# Editing a nanobody against a *Hymenobacter terrenus* regulator

The target was a winged helix-turn-helix transcriptional regulator from *Hymenobacter terrenus*.

Target sequence: MQNNCPGITATLDLIKGKWKPLLMFYLSSGSRRFGELHRLLPNATQHMVATQLRELEHDGLVERRVYAEVPPRVEYSLTPRGESVRGLLEHIYHWSEQQNLPA

Starting nanobody, numbered sequentially: QVQLVESGGGLVQPGRSLRLSCAASGYELEYYPVAWYRQAPGKQRELVASIVDDRNIKYADSVKGRFTISRDNGKNTVYLQMNSLKPEDTAVYYCNVDAEDYWGQGTQVTVSS

Structure prediction before any mutation:
Amino acid sequence: MQNNCPGITATLDLIKGKWKPLLMFYLSSGSRRFGELHRLLPNATQHMVATQLRELEHDGLVERRVYAEVPPRVEYSLTPRGESVRGLLEHIYHWSEQQNLPA
Amino acid sequence: QVQLVESGGGLVQPGRSLRLSCAASGYELEYYPVAWYRQAPGKQRELVASIVDDRNIKYADSVKGRFTISRDNGKNTVYLQMNSLKPEDTAVYYCNVDAEDYWGQGTQVTVSS
Repeated sequence: MQNNCPGITATLDLIKGKWKPLLMFYLSSGSRRFGELHRLLPNATQHMVATQLRELEHDGLVERRVYAEVPPRVEYSLTPRGESVRGLLEHIYHWSEQQNLPA
Repeated sequence: QVQLVESGGGLVQPGRSLRLSCAASGYELEYYPVAWYRQAPGKQRELVASIVDDRNIKYADSVKGRFTISRDNGKNTVYLQMNSLKPEDTAVYYCNVDAEDYWGQGTQVTVSS
């Protein structure tokens, strides 16, 4: 019975989802509002972006912050764990380019 | 194309109620912060109420306890219920989505005897 990779499986589960890698890449440069993220992902529906941001937040990779000011703002940013996962994603990205995998 | 339409304004006597609606195309309002602003003649536009989600609702001090902001995701509409209206509430009311610099025509609310 194979159980020697539970940490790898759990790590892959953190980032599975069509838009999660791109969301984390776009958040690496700083916090963004929901509309800004959706405009960067024109092929994703608003529901898909919202669902995957919620999953990233639940998994501790993204922080959703509500600013009590005028005008009201909600911004998303990477947590420290999210930053470390982004580093892993950069490595996967560079590897995939060397393999000429389809984009 | 995004379009914002405010409606529900009118002329009412003090103490009465109105319900304003903000309808949007191009936004699924469930996913955005939405705010109501008002602008009286000779004054700057001011925040009246905002809703981010069910736990993050804010009101201007002048309307707290009288106005209620709410959202109906099935109709993709945000409401402002205005009770116990006063002459000081007279203004054009605007909704705003995600703090964007995009504004509808607004809806006029006039409270006078």

All structures here were modeled, so every effect on binding is a prediction, not a measurement.

## Trial 1: Methionine in place of Tyr32

The starting nanobody was the first template, the design to beat. Methionine replaced its CDR1 residue Tyr32, which packed against target Phe34 and Gln46 and hydrogen-bonded to the latter. The variant scored below the template. Methionine kept only the Phe34 contact, and neighboring contacts shifted, suggesting that tyrosine's ring and hydroxyl better suited this partly polar patch.

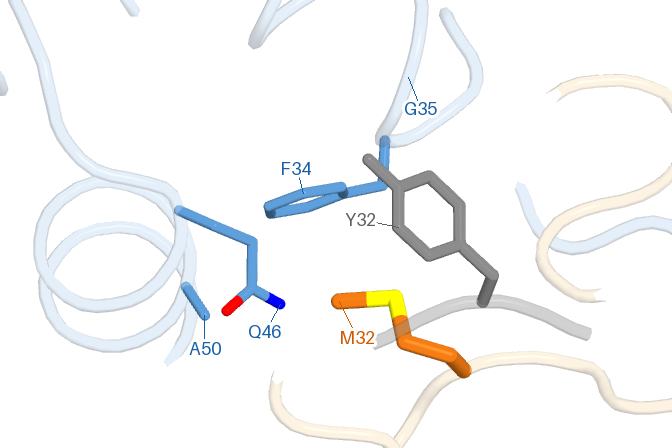
Methionine (orange) in place of Tyr32 (gray), with target Phe34, Gly35, Gln46 and Ala50 (blue). Each close-up shows one of several predicted models, with close polar atoms joined by dashes; the text goes by what most predictions agree on, which may be fewer bonds.

## Trial 2: Glycine in place of Tyr31

Binder Tyr31 lay against target Phe34, Gln46, His47 and Ala50, hydrogen-bonding to His47. With glycine there, the predicted effect was strongly negative. No reliable pose emerged, plausibly because the ring had anchored CDR1 on these helical residues.

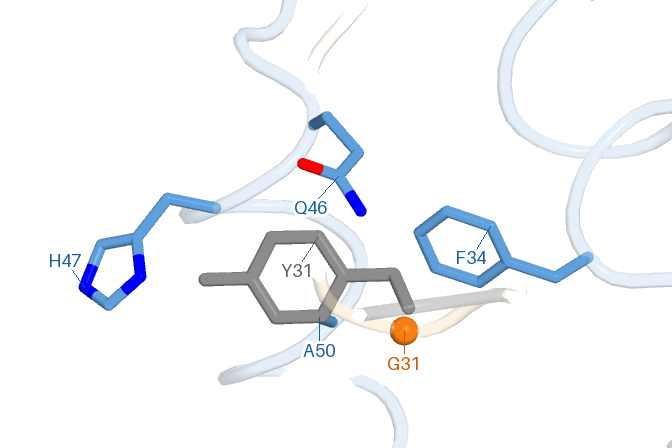
Glycine in place of Tyr31, with target Phe34, Gln46, His47 and Ala50.

## Trial 3: Arginine in place of Pro33

Arginine replaced CDR1's Pro33, which only grazed target Pro72 and Val74. This design scored far below the template and could not be placed with confidence. A long, charged side chain probably fitted poorly against that nonpolar surface.

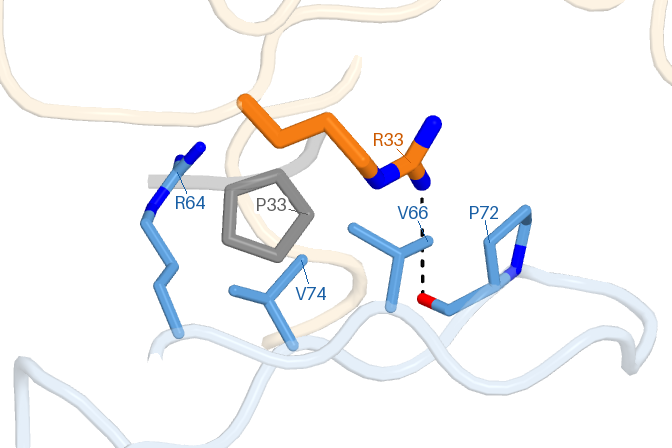
Arginine in place of Pro33, with target Arg64, Val66, Pro72 and Val74.

## Trial 4: Serine in place of Tyr31, arginine in place of Tyr32

These edits removed both binder tyrosines from the patch around target Phe34 and Gln46. The predicted effect was sharply negative, and the pose was uncertain. Lost aromatic packing was a likely cause, though the edits' shares could not be separated.

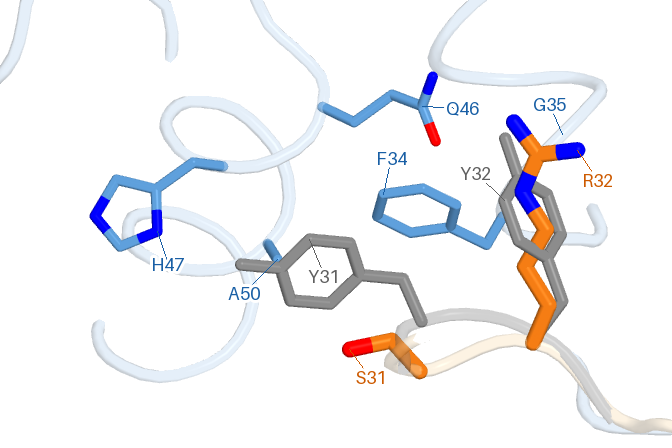
Serine and arginine in place of Tyr31 and Tyr32, overlaid on the template's pose beside target Phe34, Gln46 and His47.

## Trial 5: Threonine in place of Glu28, alanine in place of Tyr31

CDR1's Glu28 rested against target Gln46 and made a backbone hydrogen bond to it, while binder Tyr31 covered the adjoining helical surface. Replacing both left the design far below the template, without a dependable pose. Losing the ring may have been enough; threonine's role remained unknown.

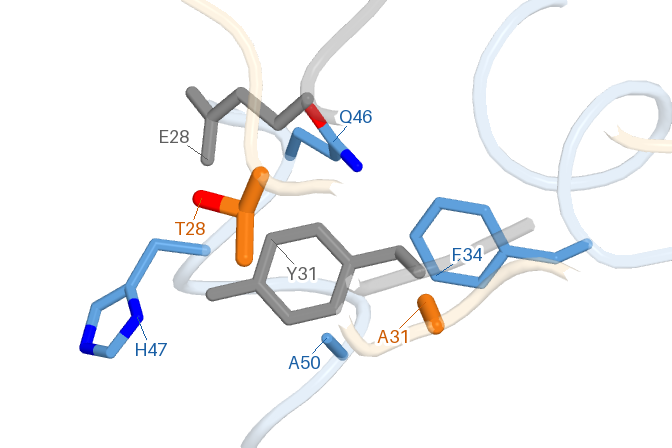
Alanine in place of Tyr31 and threonine in place of Glu28, with target Phe34, Gln46 and His47.

## Trial 6: Glutamate in place of Asp54

Asp54, in CDR2, had no lasting contact with the target. The glutamate variant scored about level with the template and was not kept. It found no steady partner either, so lengthening this acid apparently mattered little.

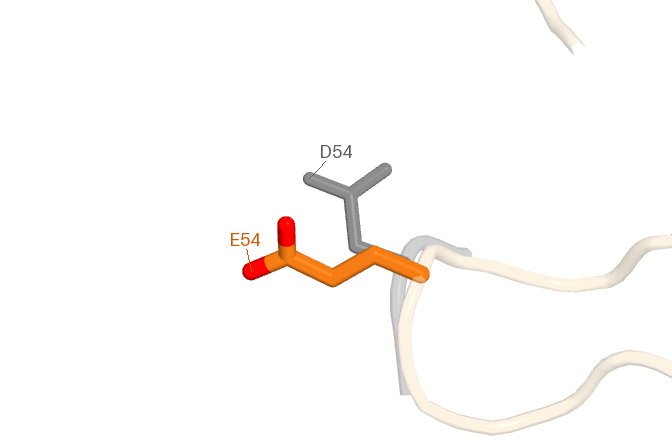
Glutamate in place of Asp54, with no target residue near enough to draw.

## Trial 7: Valine in place of Pro33

Valine replaced the binder proline that brushed target Pro72 and Val74. The predicted effect was positive, and this design became the template. Valine packed against both residues, its small, branched hydrocarbon probably matching their nonpolar surface. Nearby packing rearranged: binder Leu47 gained target Pro71, and binder Val52 traded target Val66 for Pro72, which binder Ala35 and Ser50 released.

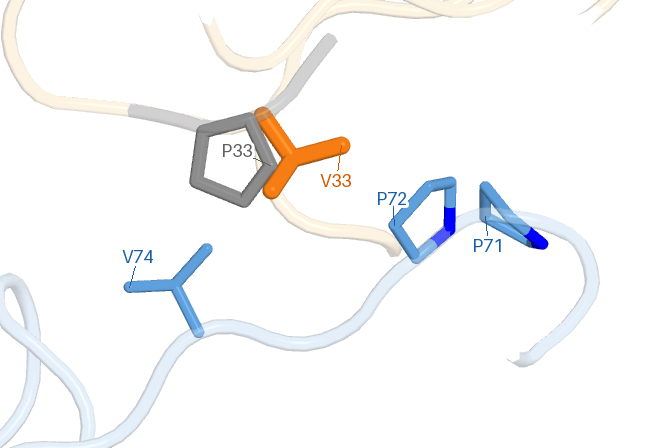
Valine in place of Pro33, with target Pro71, Pro72 and Val74.

## Trial 8: Lysine in place of Tyr32, tryptophan in place of Glu100

In the new template, Tyr32 contacted target Phe34, Gly35 and Gln46, while CDR3's Glu100 formed a salt bridge with target Arg39. The double variant scored far lower, and its placement was unresolved. Losing the ring, the charge pair or both could have been responsible.

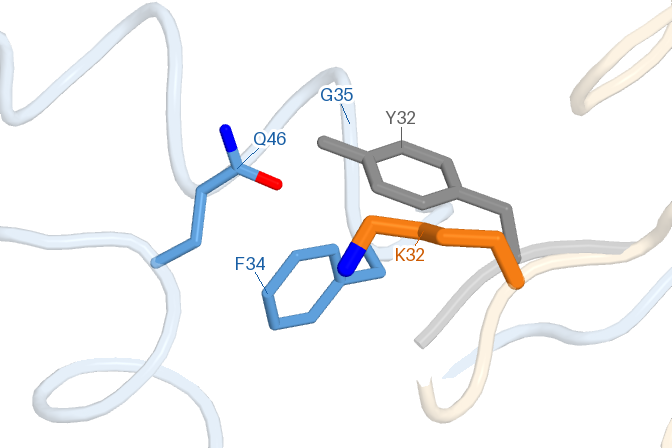
Lysine in place of Tyr32, overlaid on the template's pose beside target Phe34, Gly35 and Gln46.

## Trial 9: Tyrosine in place of Asp98

CDR3's Asp98 made a backbone hydrogen bond to target Arg33. Tyrosine there had a large negative predicted effect. The bond disappeared, the ring settled against target Pro71, and binder Ala99 packed against Arg33. These contacts alone did not explain the drop; the ring may have been too bulky.

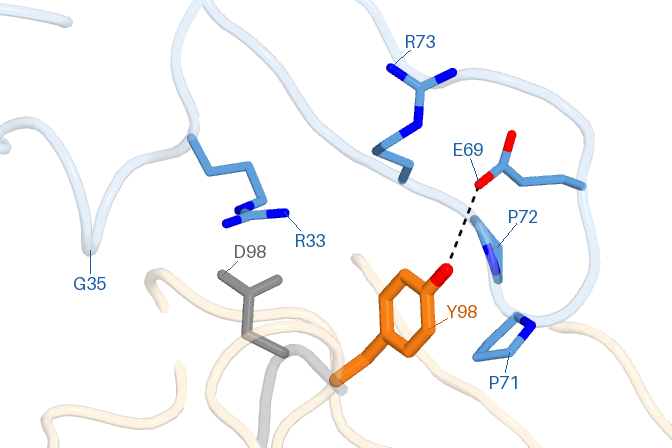
Tyrosine in place of Asp98, with target Arg33, Gly35 and Pro71.

## Trial 10: Serine in place of Tyr27

CDR1's Tyr27 only skimmed target Gln46. With serine, the design scored far below the template. Serine hydrogen-bonded to Gln46, but binder Gly26 lost its backbone bond to that residue and binder Glu28 lost its packing there. Tyrosine may therefore have supported the loop's shape.

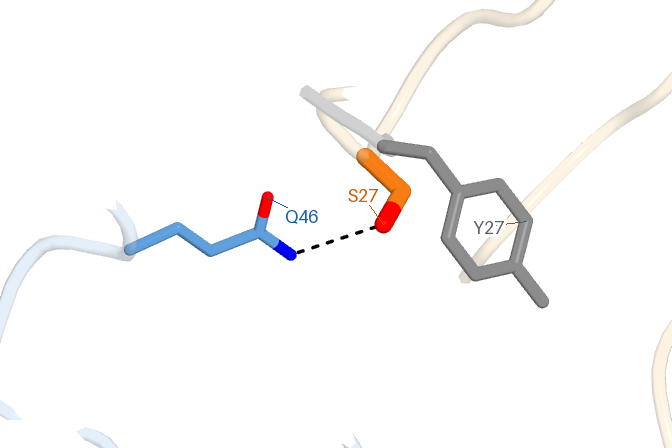
Serine in place of Tyr27, with target Gln46.

## Trial 11: Lysine in place of Glu28, glycine in place of Tyr31

Both original binder residues touched target Gln46, with Tyr31 also reaching Phe34, His47 and Ala50. The predicted effect was heavily negative, and no convincing arrangement emerged. Glycine alone had done similar damage, so little could be inferred about the charge reversal.

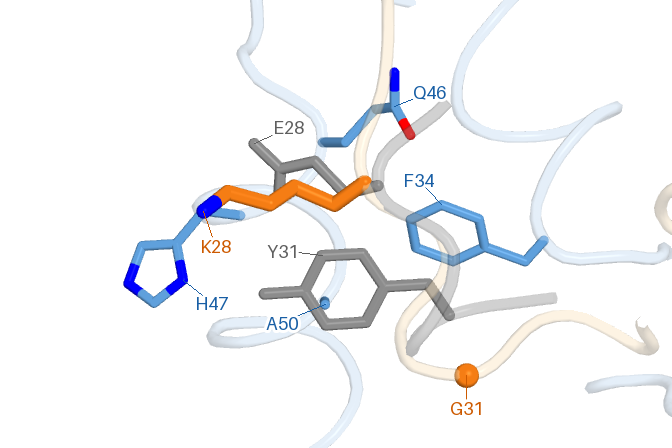
Glycine in place of Tyr31 and lysine in place of Glu28, overlaid on the template's pose beside target Phe34, Gln46 and His47.

## Trial 12: Alanine in place of Gly26, arginine in place of Val52

CDR1's Gly26 made a backbone bond to target Gln46, and CDR2's Val52 sat against target Pro72 and Val74. The pair of edits scored far below the template, leaving the pose in doubt. Arginine may have crowded the nonpolar patch, but neither edit was tested alone.

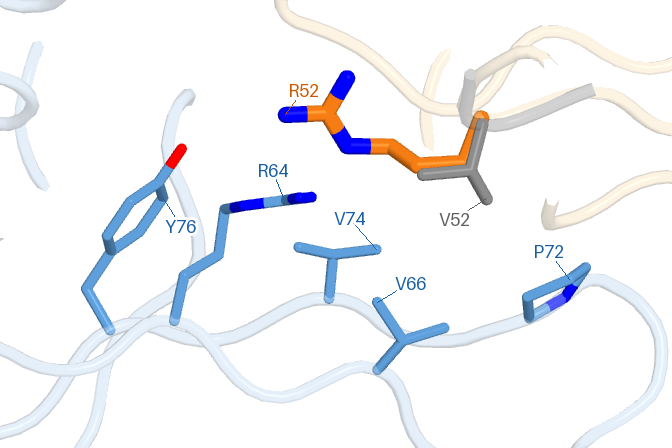
Arginine in place of Val52, with target Arg64, Pro72 and Val74.

## Trial 13: Threonine in place of Asp98

Threonine replaced the binder aspartate whose backbone bonded to target Arg33. The predicted effect was roughly neutral, and the template stayed. Like tyrosine, threonine lost that bond and met target Pro71, suggesting that tyrosine's penalty came more from size than from the missing bond.

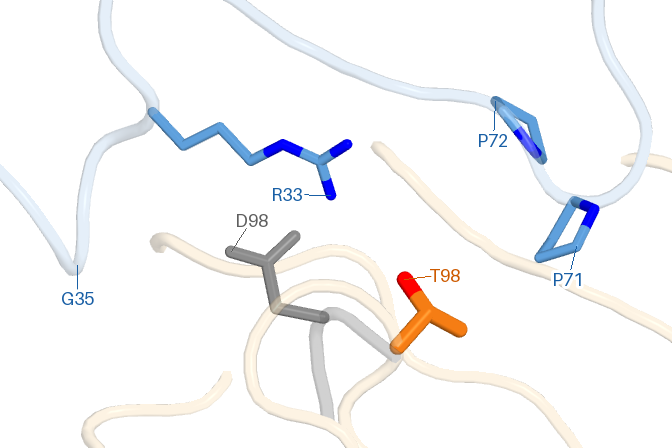
Threonine in place of Asp98, with target Arg33, Gly35, Pro71 and Pro72.

## Trial 14: Arginine in place of Tyr31, glycine in place of Ser50

Binder Tyr31 covered the helical patch, whereas CDR2's Ser50 lightly touched target Pro71 and Pro72. The variant scored far below the template. Arginine kept target Phe34 and hydrogen-bonded to Tyr76, but approached the target's positive Arg54 and Arg64. Binder Asp53 lost its salt bridge to Arg64, and binder Gly26 and Tyr32 lost their bonds to Gln46. Repulsion plausibly contributed, although glycine, whose contacts stayed slight, could not be ruled out.

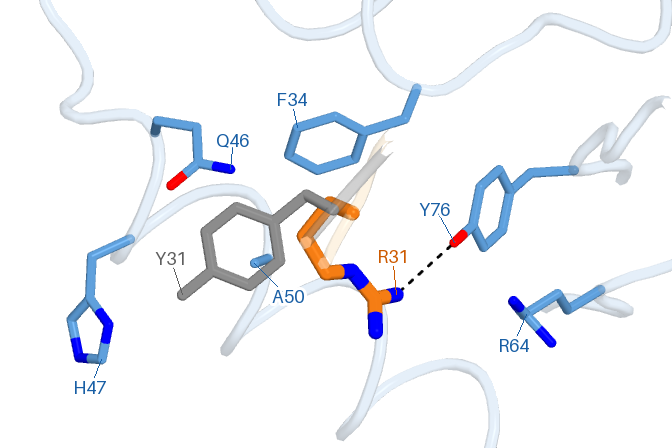
Arginine in place of Tyr31, with target Phe34, Arg64 and Tyr76.

## Trial 15: Proline in place of Gly26, tyrosine in place of Ala99

Binder Gly26 bonded through its backbone to target Gln46, while CDR3's Ala99 scarcely reached target Arg33. This design scored above the template and replaced it. Proline kept the backbone bond; tyrosine packed against target Pro71 and Arg73 and hydrogen-bonded to Pro71's backbone. Binder Asp98 and Glu100 gained salt bridges to Arg33, and binder Ala35 met Pro71. A stiffer CDR1, a broader CDR3 contact or both may have helped.

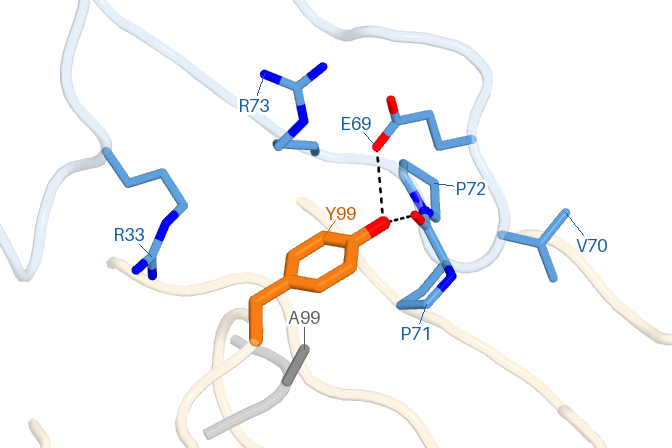
Tyrosine in place of Ala99, with target Arg33, Pro71 and Arg73.

## Trial 16: Threonine in place of Tyr27

Binder Tyr27 still made only glancing contact with target Gln46. Threonine's predicted effect was strongly negative. That light contact persisted, yet binder Asp98 and Tyr99 lost their hydrogen bonds to target Arg33 and Pro71, respectively. As with serine, the harm appeared indirect, perhaps through altered loop positioning.

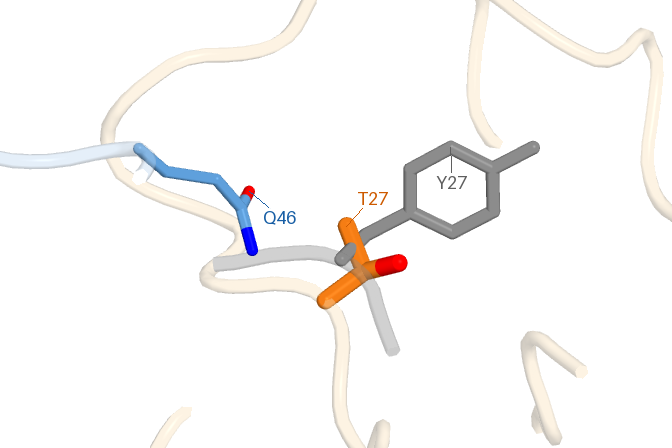
Threonine in place of Tyr27, with target Gln46.

## Trial 17: Tryptophan in place of Tyr27, glutamate in place of Asp98

Binder Tyr27 brushed target Gln46, and binder Asp98 held target Arg33 by a salt bridge and a backbone bond. Together, the edits scored far below the template. Glutamate preserved both interactions and bonded to target Gly35's backbone. Tryptophan packed against Gln46, but binder Pro26 lost its bond there and binder Glu28 its packing. A disturbed CDR1 again seemed plausible, though neither edit was isolated.

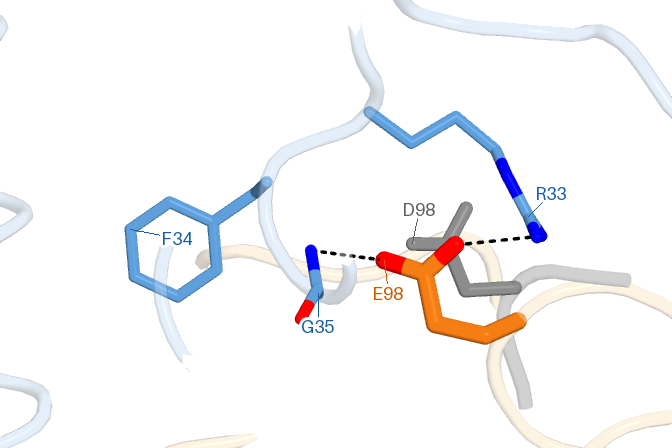
Glutamate in place of Asp98, with target Arg33, Phe34 and Gly35.

## The design with Pro26, Val33 and Tyr99

The best design carried proline in place of Gly26, valine in place of Pro33 and tyrosine in place of Ala99. It scored above the start, and its interface was predicted with moderate confidence.

Final sequence: QVQLVESGGGLVQPGRSLRLSCAASPYELEYYVVAWYRQAPGKQRELVASIVDDRNIKYADSVKGRFTISRDNGKNTVYLQMNSLKPEDTAVYYCNVDYEDYWGQGTQVTVSS

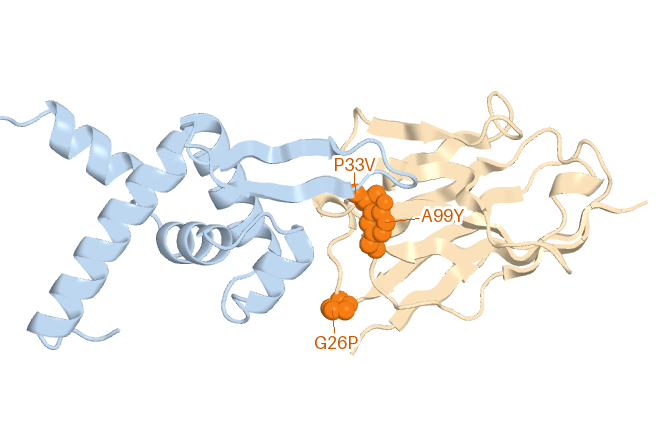
The final complex, with the target pale blue, the binder pale orange and the changed side chains as orange spheres.

## What the predictions favored

Against the target's Phe34, Gln46 and His47, the predictions favored tyrosines at binder positions 31 and 32, combining packing with hydrogen bonds. They also favored keeping binder Tyr27 despite its slight contact, along with the backbone bonds from positions 26 and 28 to Gln46.

Around target Pro72 and Val74, small nonpolar side chains suited binder positions 33 and 52. The best design also set acids at 53, 98 and 100 against target arginines, although threonine was tolerated at 98 in an earlier template. Binder Tyr99, favored jointly with Pro26, covered target Pro71 and Arg73.

The predictions argued against removing the tyrosines at 27, 31 and 32, placing a bulky ring at 98, or putting arginine at 33. Other added positive charges also fared badly, though only in paired edits. A new contact offered little when the surrounding loop lost its own.